The target is a ferric uptake regulator of the Fur family from Oceanithermus, and the chain shown may be just one domain of it. Its binding site spans helices and strands, mixing charged side chains with aromatic and aliphatic ones.

Target sequence: MEVPGLERRFRERGLRRTPQRVAVWSDFADHPGSTIREAAARLQRAGIGQATVYRAVRALEEAGLIVRFAAPHEEVRFAAVLDHAHLLVCERCGHVEPLQECGLRAYEAELARRSRFRVRGHTLIVYGLCPECQESP

Starting design, a 79-residue minibinder: MIYEGEYRNEHLHVRLTYDADRDEVTVEPLDGSRSAEVVESWQVPRPSPFRDSVEVDAIYRLSDGNEDADSVRARRVRR

At the outset, the binder's Glu40, Glu55, Asp57, Glu67 and Asp70 form salt bridges with the target's Arg37, Arg55, Arg58 and Arg68. Each trial mutates the best binder so far, called the template, and is compared with it. All structures and outcomes here are computed from models of the interface, and none is measured.

What does V44S do in a binder loop? Predicted binding is stronger. Valine rested against the target's Arg68, whereas serine hydrogen bonds to the target's Arg58 through a backbone contact. The pose shifts, bringing the binder's Arg46 against the target's Glu61 and breaking the bridge from the binder's Asp57 to the target's Arg68. A small polar residue may suit these charged surroundings. This design becomes the template.

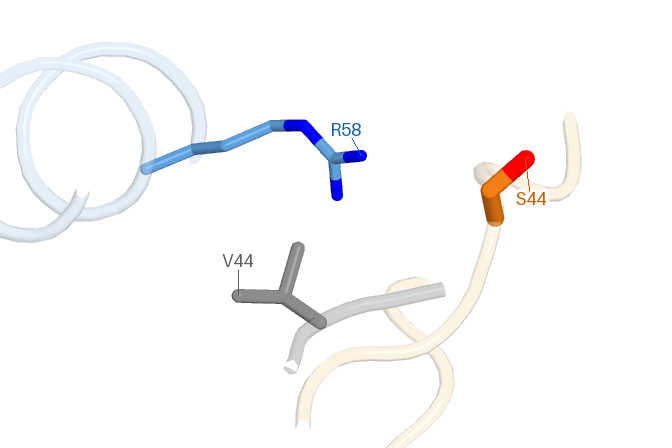
V44S near the target's Arg58, with the old binder laid onto the new pose, the old side chain gray, the new one orange and target residues blue. Dashes in these pictures mark polar contacts in a single prediction; some don't hold up in repeat predictions, and the text doesn't count them.

How does I59Q fare in a binder strand? Predicted affinity falls sharply. Isoleucine lay against the target's Arg55, and with glutamine the binder has no reliable placement. Arginine has a hydrocarbon stem beneath its charge, which a nonpolar neighbor probably covers better than an amide does.

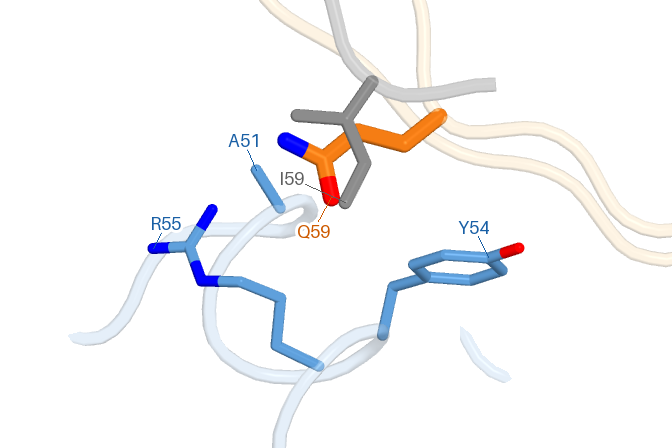
I59Q beside the target's Ala51, Tyr54 and Arg55.

What comes of F50M/A69M/D70Q/R73P? The variant is predicted to bind far worse, with no dependable pose. Phe50 had touched the target's Ala70 and Glu74 through Val76, Ala69 sat against the target's Ala51 and Tyr54, Asp70 paired with the target's Arg37, and Arg73 hydrogen bonded to the backbone of the target's Glu74. Lost charge, added bulk or proline in a strand could each be responsible.

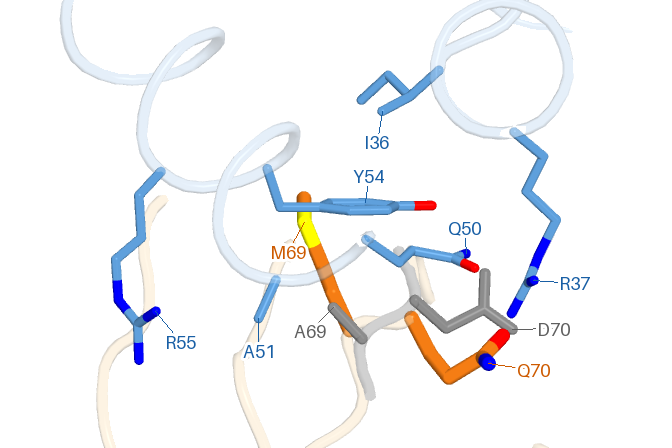
A69M and D70Q laid onto the earlier pose, near the target's Arg37, Gln50, Ala51 and Tyr54.

What is the effect of the charge reversal E55K? It is predicted to be harmless, with no clear gain. Glutamate leaned on the target's Arg68, while lysine meets the target's Val76 in a shifted pose. Contacts gained and lost elsewhere may cancel out. The template keeps Glu55.

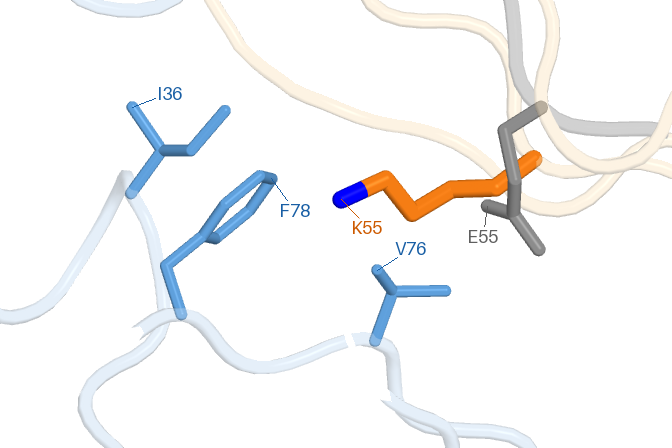
E55K near the target's Ile36, Val76 and Phe78, with the old binder laid onto the new pose.

And R46E, in the loop? Predicted binding is much weaker, and no trustworthy pose emerges. Although close to the target's positive Arg58 and Arg68, arginine formed salt bridges with its Glu61 and Glu62. Glutamate would forfeit those bridges and face like charges.

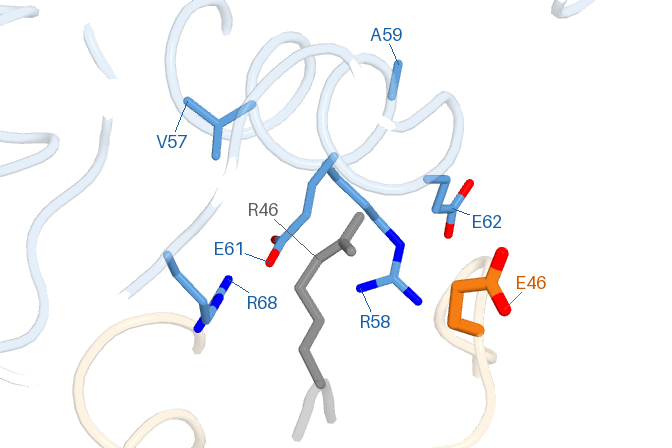
R46E laid onto the earlier pose, near the target's Arg58, Glu61, Glu62 and Arg68.

Where does F50K/A69E lead? It is predicted to be very harmful, leaving the placement uncertain. Phe50 had lain across the target's Ala70 and Val76, and Ala69 made backbone hydrogen bonds with the target's Arg37 and Gln50. Both spots may resist a long charged side chain, but this trial cannot separate them.

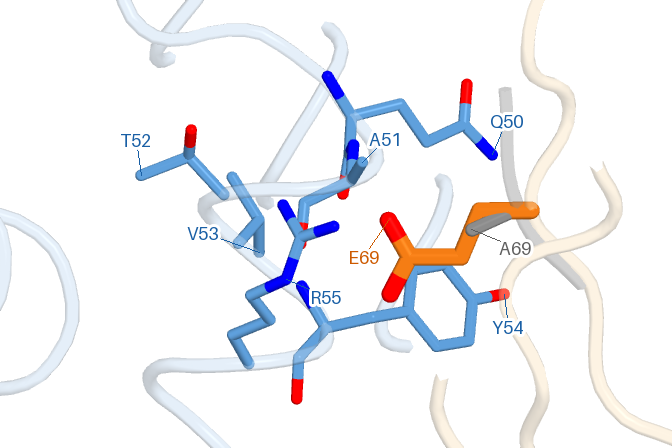
A69E laid onto the earlier pose, near the target's Gln50 through Arg55.

What about R46H? Predicted affinity drops steeply, and the model cannot settle on a pose. Histidine is shorter than arginine and mostly neutral, so it is a poor partner for the target's Glu61 and Glu62. Together with R46E, this suggests that the template relies on a long, positive side chain here.

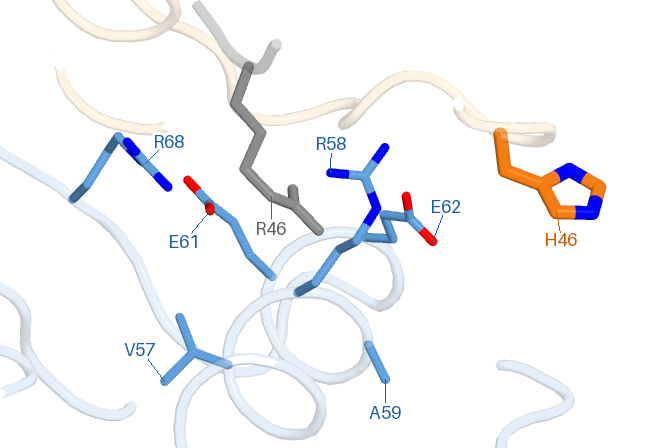
R46H laid onto the earlier pose, near the target's Arg58, Glu61, Glu62 and Arg68.

What happens with I59V? The variant is predicted to bind worse, and its pose is unreliable. Valine is nonpolar and branched like isoleucine, but one carbon smaller. Covering the target's Arg55 seems to take reach as well as hydrophobicity.

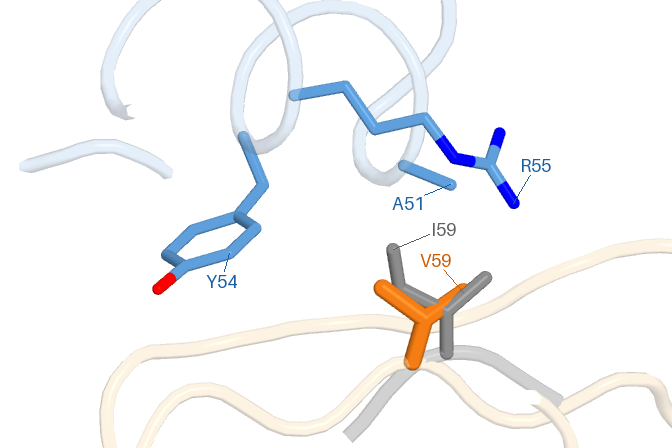
I59V beside the target's Ala51, Tyr54 and Arg55.

How does F50M/I59G turn out? Predicted binding is far weaker, with no convincing arrangement of the chains. Methionine replaces the ring that touched the target's Ala70 and Val76, and glycine removes the side chain that met its Arg55. The earlier trials at binder position 59 make glycine a suspect, though neither mutation is isolated.

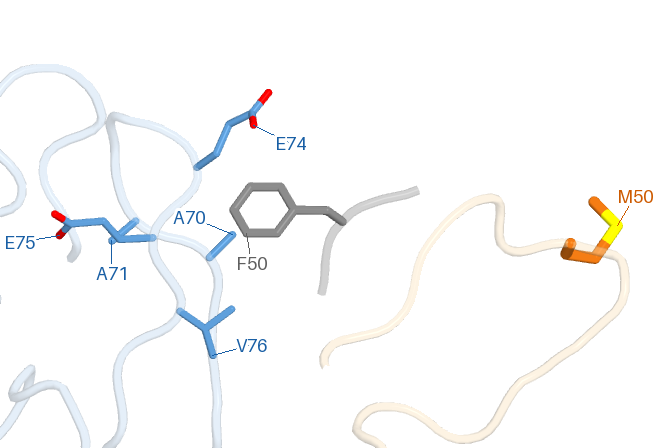
F50M laid onto the earlier pose, near the target's Ala70, Glu74, Glu75 and Val76.

What does P47W bring to the loop? Predicted affinity rises. Both proline and tryptophan only graze the target's Arg68, so direct contacts do not explain the gain. Elsewhere, the binder's Glu55 takes up contact with the target's Val76, while the binder's Pro49 loses it. Trp47 joins the template.

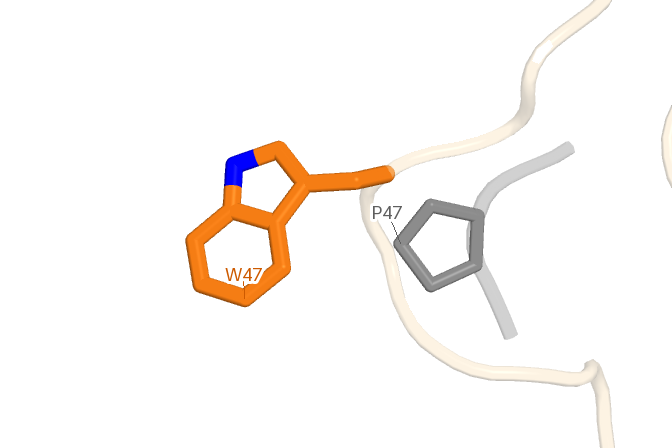
P47W, with no target residue close enough to be drawn.

What follows from W42Q/P49Y/S71F/R73W? The combination is predicted to be very harmful, and no firm pose is found. Trp42 had covered the target's Tyr54 and Arg58, Pro49 touched the target's Ala70, Ser71 brushed the target's Ile36 and Tyr54, and Arg73 paired with the target's Glu74. Losing the tryptophan or the salt bridge could matter, as could crowding by the new rings.

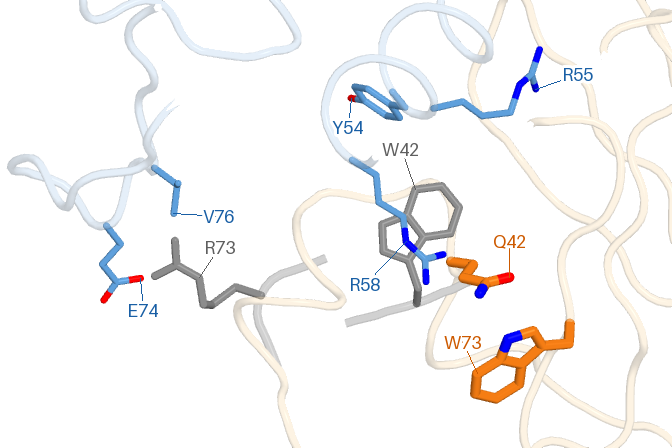
W42Q and R73W near the target's Tyr54, Arg55, Arg58, Glu74 and Val76.

How does W42F compare? Predicted binding is weaker. Tryptophan spanned the target's Tyr54 and Arg58, but phenylalanine reaches only Arg58. Despite new contacts elsewhere, this strand position appears to need the broader ring.

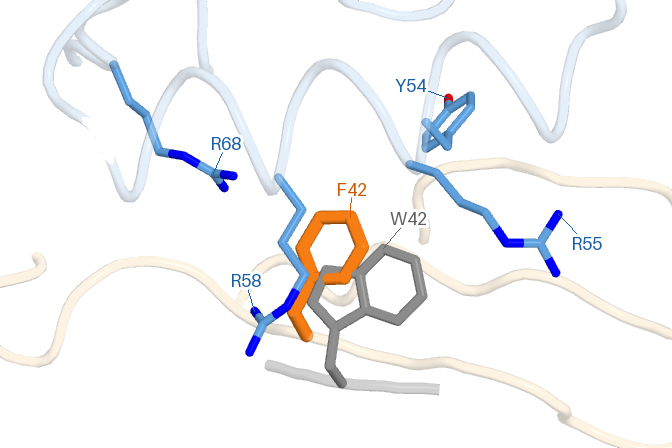
W42F near the target's Tyr54, Arg55, Arg58 and Arg68.

What is the result of P45G/S71T? It is predicted to be helpful. In the loop, glycine gives up most of proline's contact with the target's Arg68. In the strand, threonine hydrogen bonds to the target's Tyr54, which serine only skimmed. That bond or a freer loop could explain the gain, and both mutations enter the template.

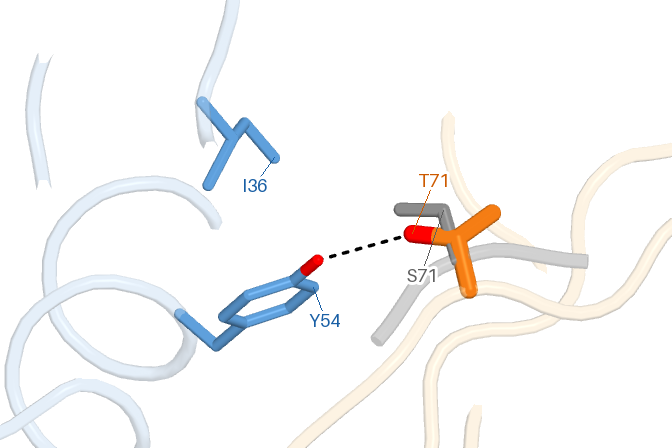
S71T beside the target's Ile36 and Tyr54.

What does S44Y do to this template? Predicted affinity falls a long way. Serine by now hydrogen bonds to the target's Arg68, and tyrosine trades that bond for a packing contact. The ring may fit poorly in this setting, even though the binder gains contacts with the target's Tyr54.

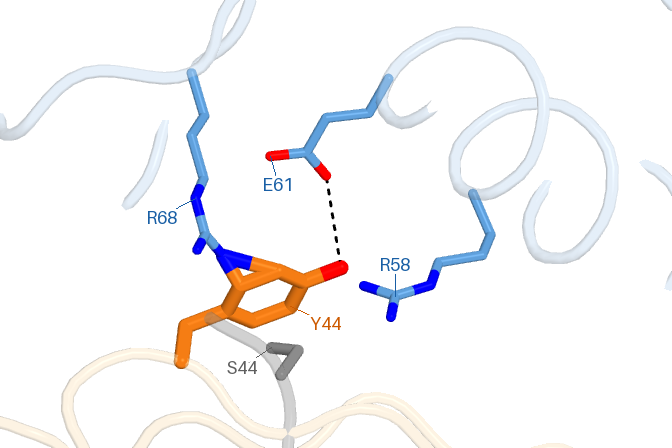
S44Y near the target's Arg58, Glu61 and Arg68, with the old binder laid onto the new pose.

And S44Y/R73N? This pair is predicted to bind much worse. In a shifted pose, Tyr44 both touches and hydrogen bonds to the target's Arg68, while Asn73, like the arginine before it, hardly reaches the target's Glu74. A missing hydrogen bond therefore seems insufficient to explain tyrosine's cost, and the contacts offer no clear alternative.

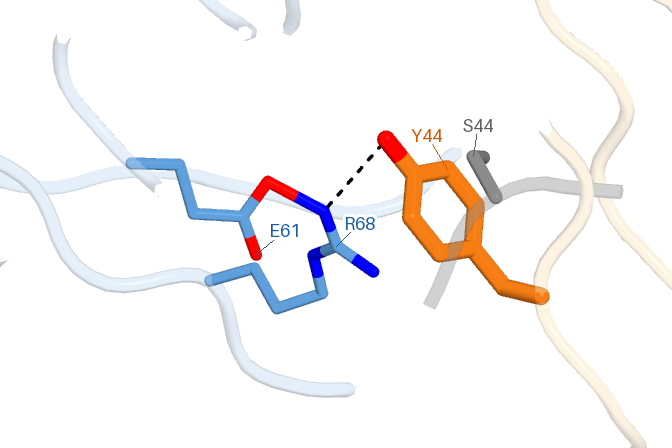
S44Y near the target's Glu61 and Arg68, with the old binder laid onto the new pose.

What do we get from S44P/I59M/A69V/R73K? Predicted binding is much weaker. Pro44 makes a backbone hydrogen bond with the target's Arg68, Met59 still touches the target's Ala51 and Arg55, and Lys73 gains a salt bridge to the target's Glu74. Val69 stays against the target's Gln50 and Tyr54 but lacks alanine's backbone bond to Gln50. The pose shifts, and the binder's Thr71 loses its bond to the target's Tyr54. These lost bonds may contribute, though no single mutation can be blamed.

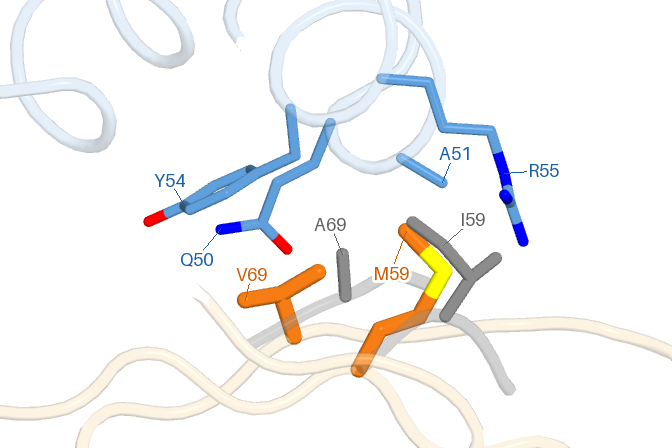
A69V and I59M near the target's Gln50, Ala51, Tyr54 and Arg55.

How does S44Y/F50L/D57F/N66R behave? Predicted affinity rises, and all these mutations are kept. The pose shifts, and Tyr44 replaces serine's hydrogen bond by nestling among the target's Glu61, Arg68 and Phe78. Asp57 touched only the target's Tyr54, whereas Phe57 also reaches its nonpolar Ile36 and Val76. Binder positions 50 and 66 make no consistent contact before or after. Since S44Y alone is predicted to be very harmful, its companions evidently matter. Phe57 may favor a pose that accommodates the tyrosine, but no variant isolates that effect.

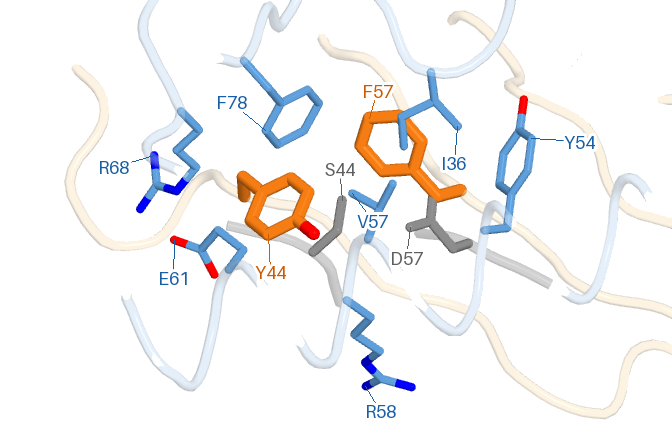
S44Y and D57F among the target's Ile36, Tyr54, Glu61, Arg68 and Phe78, with neighboring Val57 and Arg58.

This last design is the best overall. It carries V44Y (by way of serine), P45G, P47W, F50L, D57F, N66R and S71T, has a confidently modelled interface, and is predicted to bind far better than the start.

Final design: MIYEGEYRNEHLHVRLTYDADRDEVTVEPLDGSRSAEVVESWQYGRWSPLRDSVEVFAIYRLSDGREDADTVRARRVRR

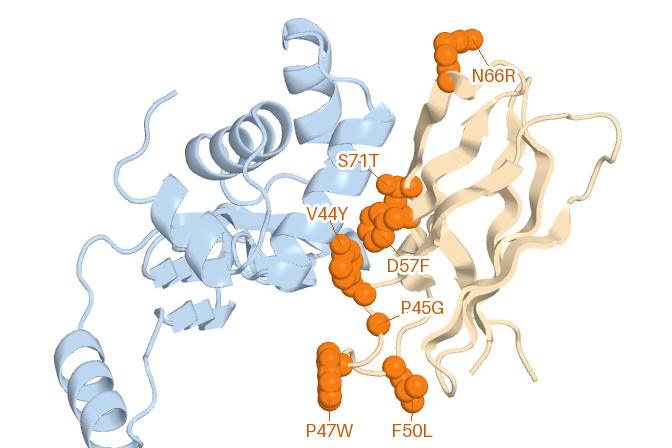
The final complex, with the target pale blue, the binder pale orange and side chains that differ from the start as orange spheres.

So what does this target want from a binder? The predictions favor nonpolar cover around its Tyr54: a broad tryptophan at binder position 42, isoleucine at 59 and, in the final combination, phenylalanine at 57. Small Ala69 and hydrogen-bonding Thr71 complete that patch. Around it, the binder's acidic Glu40, Glu67 and Asp70 pair with the target's Arg37, Arg55 and Arg58, while the binder's Ser53, Glu55 and Arg73 hydrogen bond along the target's His73 to Val76. Binder position 44 favors serine in the earlier templates, and tyrosine only alongside the accompanying mutations.

The predictions disfavor shrinking the binder's Trp42, or making its Ile59 smaller or polar. They also disfavor glutamate or histidine in place of its Arg46, at least in the earlier pose where it meets the target's glutamates. Larger residues at binder position 69 deserve caution, though they appear only in combinations.